Substitutions in a minibinder against an Enterococcus HD domain protein

A tyrosine, with an aromatic ring for nonpolar neighbors to lean against, marks a helical face of the target, an HD domain-containing protein from Enterococcus. Around it lies a mixture of charged, polar and hydrophobic side chains. The binder has 86 residues.

Target sequence: MNAIEKRIQFLVEADKLKSILRQSTLIYDRNQRENDAEHTWHLTLCALLLAEHVATEGQVDLLRALKMLIIHDMVEIEAGDTYCYDEAGYLDKVQREREAATSLFSTLPSEQYDEFMALWEEFEEMATVEAKYAAAIDRLQPVLQIYYCDGNTWLENNIDVERELKRNEVIKEIMPEVWDYVRKLIDDAVNKGWLKQ

Starting binder: GLSAADQAFLKAVKGNRLPDIDVDDPDDLEEQLAKAEANLAKVEAKLAELEKNGADDDDYMQFRIARYDLKWLIRQIKKFLKEAAQ

Modelled complex:
């Protein structure tokens, strides 16, 4: 296949994200689970609107952060969900997600494979300001989604506040003013009984 | 097309998976690190050869995949070596 054909086939494969359902529901249609494509679109909008709130010296490469967000969940086409409490299960999960990324992105032309693997690895390592910003956005969006669905997903999964705060620590680090808003929502959710203490 | 030796090498590289390494054993980590670094050097040399000879993208891609997998594996091993030194 030539480069155009490889890219078109990748776009065809990416359509599968529209069928991968998340736990959260749509704010204005609570009978409908959000899919990975809807989630990804909403993440990119969040990243466009909130970039000025990043607490860092110098400029954030917004395009790089957007690229990471667009591709980060694509491994779910092949990997599926794995939940693990032990280190052996964790290493297997890490390896399987890596294998999924390789299998998926290697269908692209080789230079684009290099780019997508680098972006995916940067996002997973969460060491650069761009990756931390992308991760913060990826944490923030579900908090907003669930809060404005009256805490339904938190209630259904019996989520405690300590676990929610821990998961969202990157927001505090990279966007402290946005964290102030998120903290108010979490406190209100606890008061309403949506998050367990 | 890739030679039989190249195919055997790529298969061996793919067979070196993170879950098969004893991450609590510094001697195993050091052994696996040395092996991965040696393999990465071979992959880099092969990529340079393929680029110079104008190999097609599909042959080049197989060694690009191996390079990324080895670089990733090396980073993981180094992280565990740092933790084991505690």
């Amino acid at each position: 296949m030539n480069a155009i054909e490889k890219r078109i086939q990748f776009l065809v494969e990416a359509d599968k994200l529209k069928s991968i359902l998340r736990q959260s529901t749509l704010i204005y249609d609570r009978n409908q689970r959000e899919n990975d494509a809807e989630h990804t679109w909403h993440l990119t909008l969040c990243a466009l609107l909130l970039a000025e709130h990043v607490a860092t010296e110098g400029q954030v490469d917004l395009l790089r952060a957007l690229k990471m967000l667009i591709i980060h969940d694509m491994v779910e086409i092949e990997a599926g969900d794995t939940y693990c409490y032990d280190e052996a299960g964790y290493l297997d999960k890490v390896q399987r997600e890596r294998e999924a990324a390789t299998s998926l992105f290697s269908t692209l032309p080789s230079e684009q494979y290099d780019e997508f693997m680098a972006l995916w690895e940067e996002f997973e390592e969460m060491a650069t300001v761009e990756a931390k910003y992308a991760a913060a956005i990826d944490r923030l969006q579900p908090v907003l989604q669930i809060y404005y669905c009256d805490g339904n997903t938190w209630l259904e999964n019996n989520i405690d506040v300590e676990r929610e705060l821990k998961r969202n620590e990157v927001i505090k680090e990279i966007m402290p003013e946005v964290w102030d808003y998120v903290r108010k929502l979490i406190d209100d959710a606890v008061n309403k009984g949506w998050l367990k203490q | 097309g890739l030679s039989a030796a190249d195919q055997a090498f790529l298969k061996a590289v793919k067979g070196n998976r993170l879950p098969d390494i004893d991450v609590d054993d510094p001697d195993d980590l050091e052994e696996q690190l040395a092996k991965a670094e040696a393999n990465l050097a071979k992959v880099e040399a092969k990529l340079a050869e393929l680029e110079k000879n104008g190999a097609d993208d599909d042959d080049y891609m197989q060694f690009r995949i191996a390079r990324y997998d080895l670089k990733w594996l090396i980073r993981q091993i180094k992280k565990f070596l740092k933790e084991a030194a505690q």

All structures and binding effects here are computed rather than measured, and they may be mistaken.

The binder's third helix lies across the target's Arg98, Ser110, Tyr113 and Asp114, while a binder loop holding Arg17, Leu18, Pro19 and Val23 meets the target around Leu91 and Gln95. Each trial makes substitutions in the binder and is compared with the reference, the best design up to that point.

1. What does R17N, in the binder's loop, do? Result: It is predicted to be neutral, and the starting design remains the reference. Arg17 rests against the target's Gln95 and forms a salt bridge with Glu99, whereas the short, uncharged asparagine only grazes Gln95. The binder's Leu18 also loses its backbone hydrogen bond to Gln95. These polar contacts appear to contribute little overall.

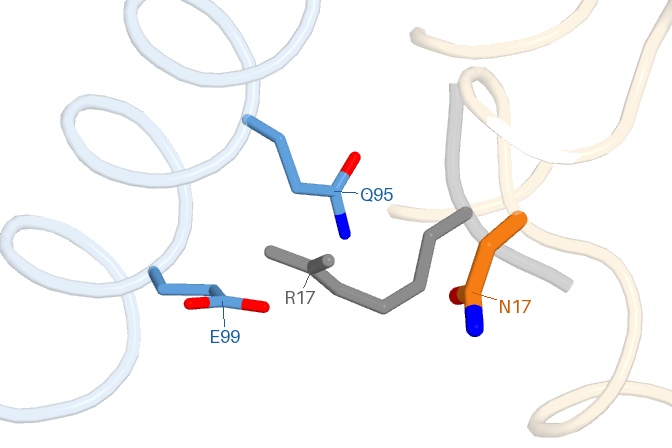
R17N is shown near Gln95 and Glu99, with the old side chain gray, the new one orange and the target's residues blue. Dashes in these pictures mark polar contacts in a single prediction; the text goes by what most predictions agree on, which may be fewer bonds.

2. How does the same loop respond to P19R? Result: The substitution is computed to be unfavorable and is dropped. Pro19 sits against the target's Gln95, but the arginine variant cannot be placed on the target with confidence. Proline restricts the backbone, so its ring may help hold the loop in shape.

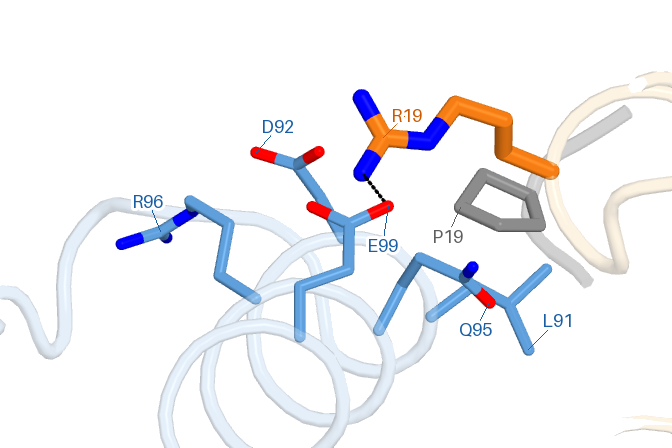
P19R is shown with the target's Leu91, Asp92, Gln95, Arg96 and Glu99.

3. What comes of R17M/R64Y, which alters both the loop and the third helix? Result: The pair is predicted to be neutral, so the reference stands. Met17 gives up the salt bridge to the target's Glu99. Tyr64 trades arginine's salt bridge with the target's Asp114 for a hydrogen bond, keeps contact with Ser110 and adds Tyr113. Gains and losses may cancel, though the pair does not separate them.

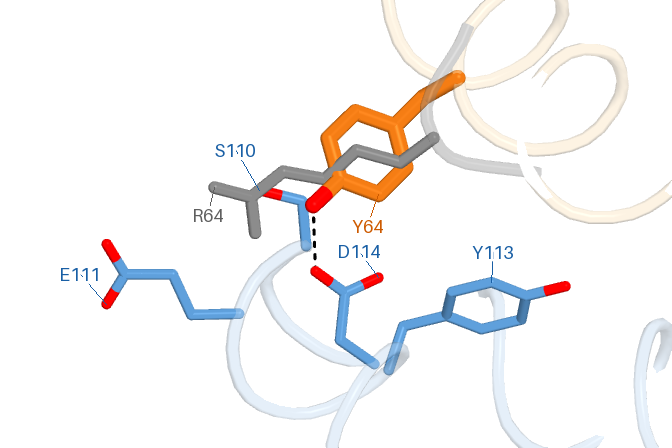
R64Y is shown with the target's Ser110, Glu111, Tyr113 and Asp114.

4. Does Y60I, early in the third helix, make a difference? Result: It is computed to be favorable and becomes the reference. Tyrosine and isoleucine alike only brush the target's Ser110. Nearby, contact with the target's Tyr113 passes from the binder's Tyr68 to Arg64. The smaller side chain may let the helix settle differently, but the contacts offer no clear explanation.

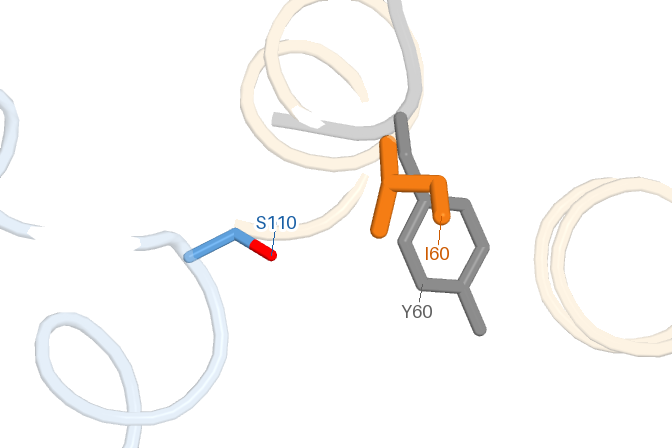
Y60I is shown beside the target's Ser110.

5. What happens when D28R/Y68R puts arginines in the second and third helices? Result: The prediction is strongly deleterious, and neither is kept. Asp28 has no lasting contact with the target, whereas Tyr68 lies against the target's Asp114, Met117 and Glu121 and hydrogen-bonds through its backbone to Arg98. The variant has no reliable modelled position. Losing the ring and adding positive charge near Arg98 is a plausible cause, but the charge reversal at 28 could also contribute.

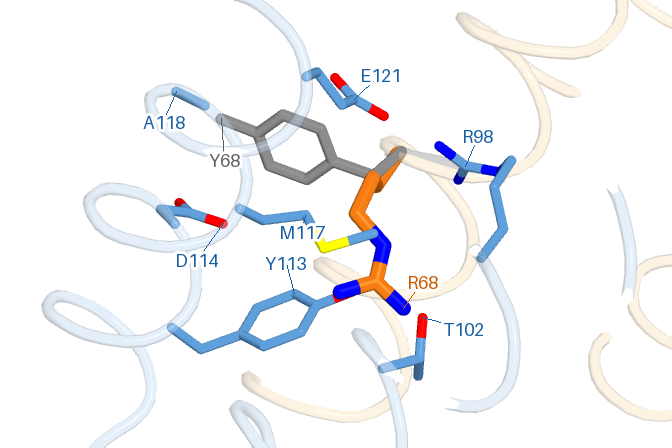
Y68R is overlaid on the earlier design's pose, with the target's Arg98, Thr102, Tyr113, Asp114, Met117, Ala118 and Glu121.

6. And R17K/L18F, side by side in the loop? Result: The predicted effect is neutral, leaving the reference unchanged. Lys17 preserves the salt bridge to the target's Glu99 but no longer rests on Gln95. Phe18 gives up leucine's hydrophobic contact with the target's Leu91 and merely skims Gln95, which the binder's Pro19 also leaves. The loop seems to tolerate a looser fit.

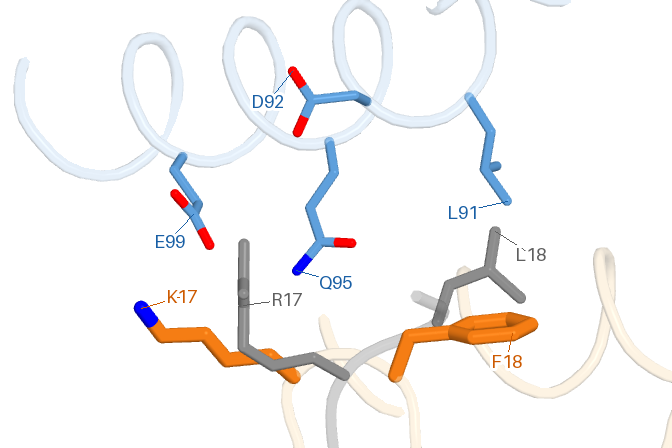
R17K/L18F is shown with the target's Leu91, Asp92, Gln95 and Glu99.

7. What about A84L, near the binder's C-terminus? Result: This substitution is predicted to be beneficial and joins Y60I in the reference. Neither alanine nor leucine keeps in contact with the target, so the interface does not explain the gain. Leucine might improve packing within the binder.

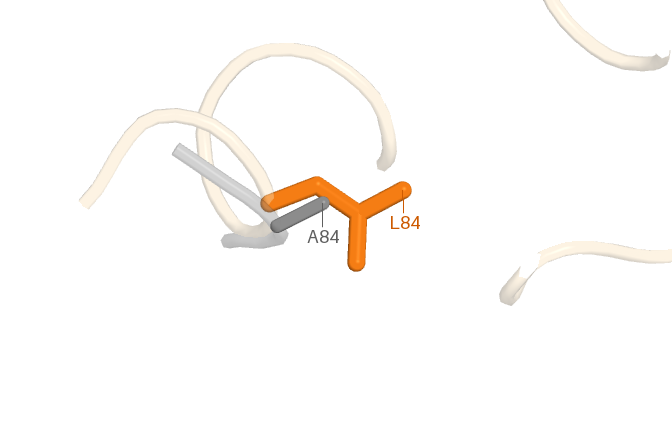
A84L is shown, with no target residue close enough to be drawn.

8. How does M61Q, in the third helix, fare? Result: It is computed to be unfavorable and is set aside. Met61 fits against the target's Ser106, Ser110 and Tyr113. Glutamine still meets Ser110 and Tyr113, and exchanges the packing against Ser106 for hydrogen bonds to the backbone of Ser106 and Leu108. In this setting, those bonds may not repay the cost of taking an amide out of water.

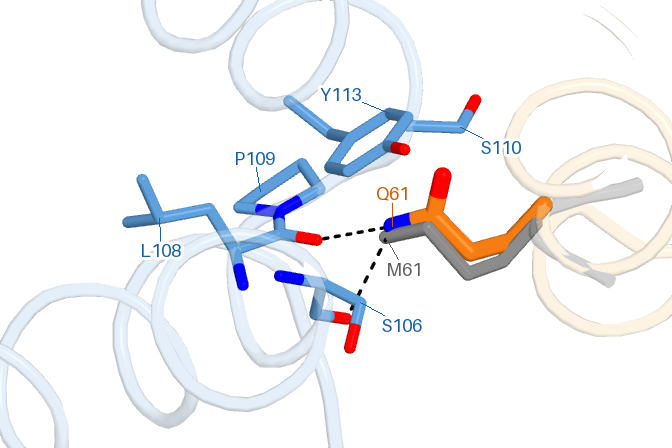
M61Q is shown with the target's Ser106, Leu108, Pro109, Ser110 and Tyr113.

9. What follows from P19Q/R64H, in the loop and the third helix? Result: Together they are predicted to be deleterious, and the reference holds. Gln19 loses proline's contacts with the target's Asp92 and Gln95, and the binder's Arg17 and Leu18 lose contacts with Gln95 too. His64 stays against the target but lacks arginine's hydrogen bond to Ser110 and salt bridge to Asp114. Either could be responsible, though trial 2 casts suspicion on removing the proline.

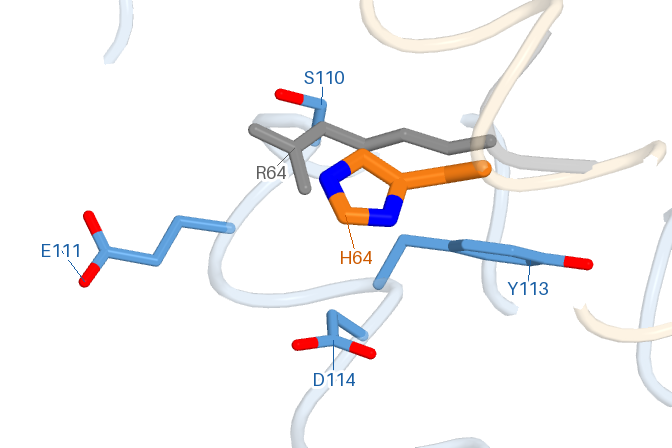
R64H is shown with the target's Ser110, Glu111, Tyr113 and Asp114.

10. What does a larger ring do in Y68W, midway along the third helix? Result: The computed effect is unfavorable, so Tyr68 stays. In the current reference, tyrosine touches the target's Met117, Ala118 and Glu121 and hydrogen-bonds to the backbone of Ala118. Tryptophan loses that bond, but reaches Tyr113 and hydrogen-bonds to Asp114 and, through its backbone, to Arg98. The richer contacts do not account for the outcome.

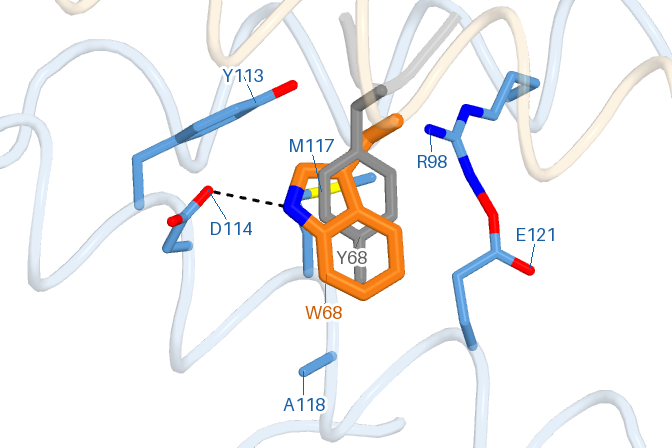
Y68W is shown with the target's Arg98, Tyr113, Asp114, Met117, Ala118 and Glu121.

11. What if the two are combined as M61Q/Y68W? Result: The combination is predicted to be beneficial, and both enter the reference, although each alone is unfavorable. Gln61 makes its hydrogen bonds to the target's backbone and now also retains methionine's packing against Ser106. Trp68 spreads over the target's Tyr113, Asp114, Met117, Ala118 and Glu121, while the binder's Lys79 loses its salt bridge to Glu125. Two helical turns apart, and both touching Tyr113, the new residues may suit a placement of the helix that neither secures alone.

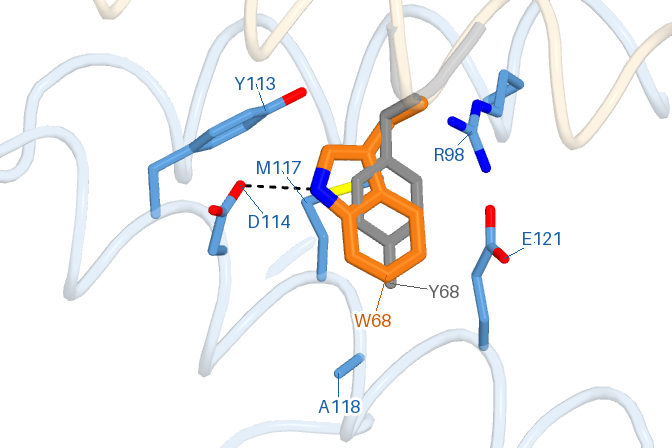
Y68W is shown in the paired variant with the target's Arg98, Tyr113, Asp114, Met117, Ala118 and Glu121.

12. Does trimming one carbon with I60V matter? Result: The change is predicted to be neutral, and Ile60 is retained. Valine, like isoleucine, makes only glancing contact with the target's Ser110. Either branched side chain apparently suits this edge position.

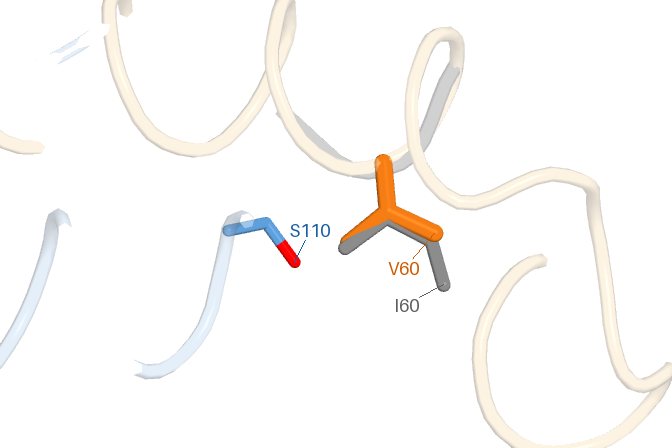
I60V is shown beside the target's Ser110.

13. What is the effect of R75Q, later in the third helix? Result: It is computed to make no appreciable difference, so Arg75 remains. Arginine forms a salt bridge with the target's Glu121 but also sits near the like charge of Arg98. Glutamine has neither interaction and just grazes Glu125. Removing an attraction and a repulsion together may leave the balance unchanged.

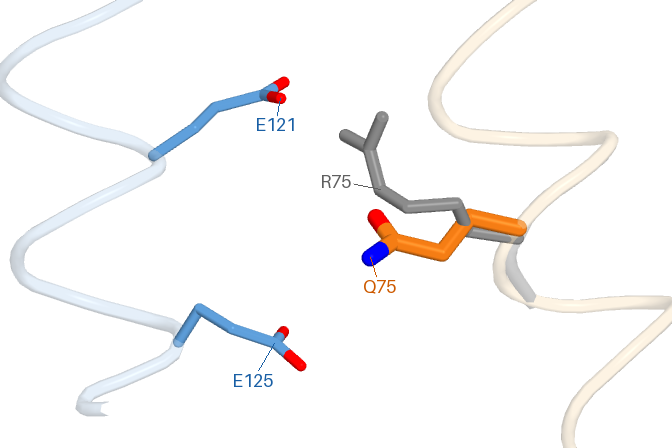
R75Q is shown with the target's Glu121 and Glu125.

14. What does D57A do at the start of that helix? Result: The substitution is predicted to be deleterious and is discarded. Asp57 forms a salt bridge with the target's Lys6 and hydrogen-bonds to both the side chain and backbone of Ser110. Alanine can do none of this. The binder's Asp58 also loses Lys6, and Gln61 loses its bonds to the target's backbone, suggesting that the aspartate anchors this end of the helix.

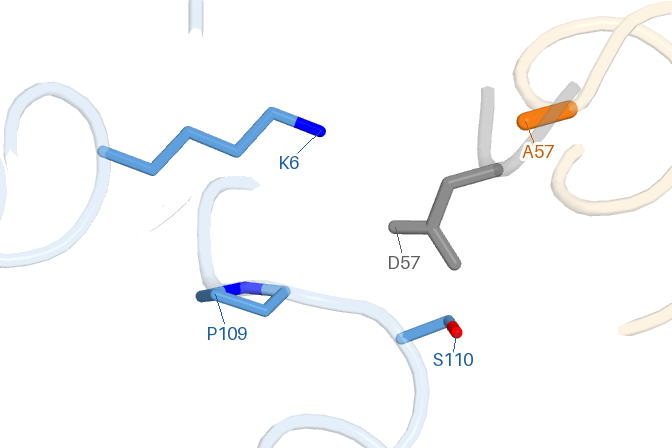
D57A is shown with the target's Lys6, Pro109 and Ser110.

15. How does D57Q/W68Y compare? Result: It is computed to be highly unfavorable, and the reference is kept. Gln57, though polar, holds none of aspartate's contacts, and the binder's Asp58 again parts from the target's Lys6. Tyr68 keeps the hydrogen bonds to the target's Arg98 and Asp114 but loses Met117, Ala118 and Glu121. Trials 8 and 14 suggest that both substitutions contribute, since the variant separates Gln61 from Trp68 and also removes Asp57.

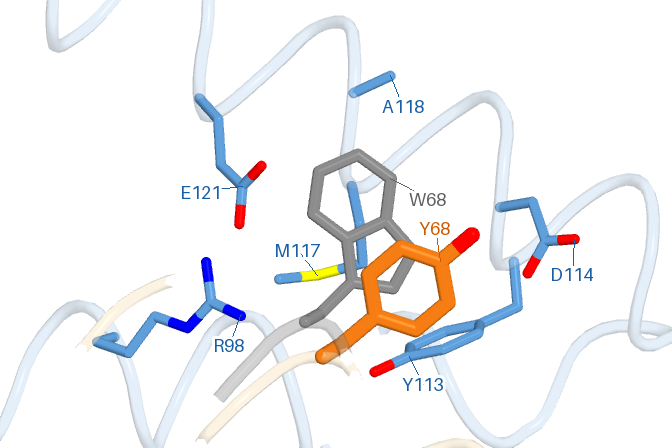
W68Y is shown with the target's Arg98, Tyr113, Asp114, Met117, Ala118 and Glu121.

16. What does the third helix make of R64N/L70S? Result: The pair is computed to be favorable and becomes the reference. Asn64 replaces arginine's broad contact with the target's Ser110, Tyr113 and Asp114, salt bridge included, with a hydrogen bond to Asp114. Position 70 has no persistent target contact as leucine or serine, and the binder's Lys79 regains the target's Glu125. A compact polar residue may fit better between Gln61 and Trp68, but neither substitution can be credited separately.

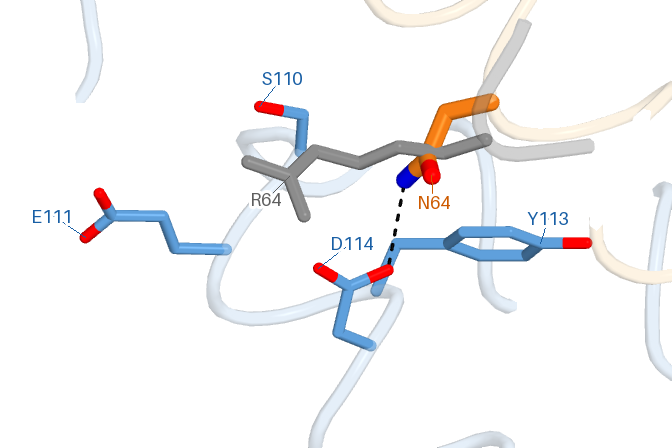
R64N is shown with the target's Ser110, Glu111, Tyr113 and Asp114.

The best design carries Y60I/M61Q/R64N/Y68W/L70S/A84L. It is predicted to be far better than the start, with a confidently modelled interface.

Final binder: GLSAADQAFLKAVKGNRLPDIDVDDPDDLEEQLAKAEANLAKVEAKLAELEKNGADDDDIQQFNIARWDSKWLIRQIKKFLKELAQ

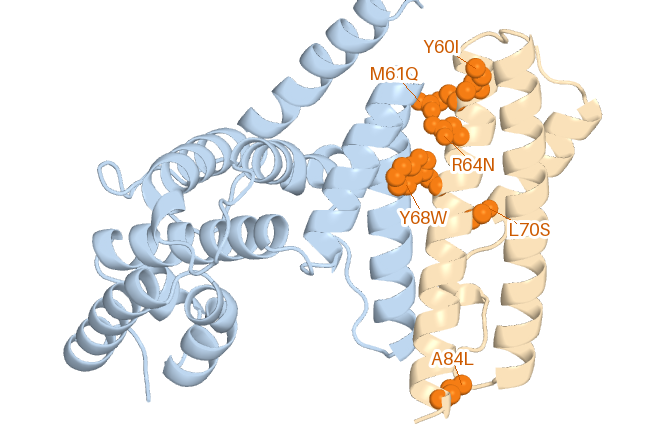
The whole final complex shows the target in pale blue, the binder in pale orange and the side chains that differ from the start as orange spheres.

What does this target want from a binder? The predictions favor a helix anchored by Asp57 at the target's Lys6 and Ser110, with Gln61 bonding to the target's backbone and Trp68 covering the patch from Tyr113 to Glu121. Those last two are favored as a pair. They also favor a branched aliphatic residue at 60, leucine at 84, Asn64 together with Ser70, and proline at 19.

In the final model, the binder's Ile65, Trp72 and Phe80 supply further nonpolar contact, while Asp58, Arg67 and Asp69 pair with the target's Lys6, Asp114 and Arg98, although no trial tests these positions. The salt bridges from the binder's Arg17 and Arg75 appear dispensable. The predictions argue against replacing Asp57 or Pro19, separating Gln61 from Trp68, or introducing arginines at 28 and 68 together.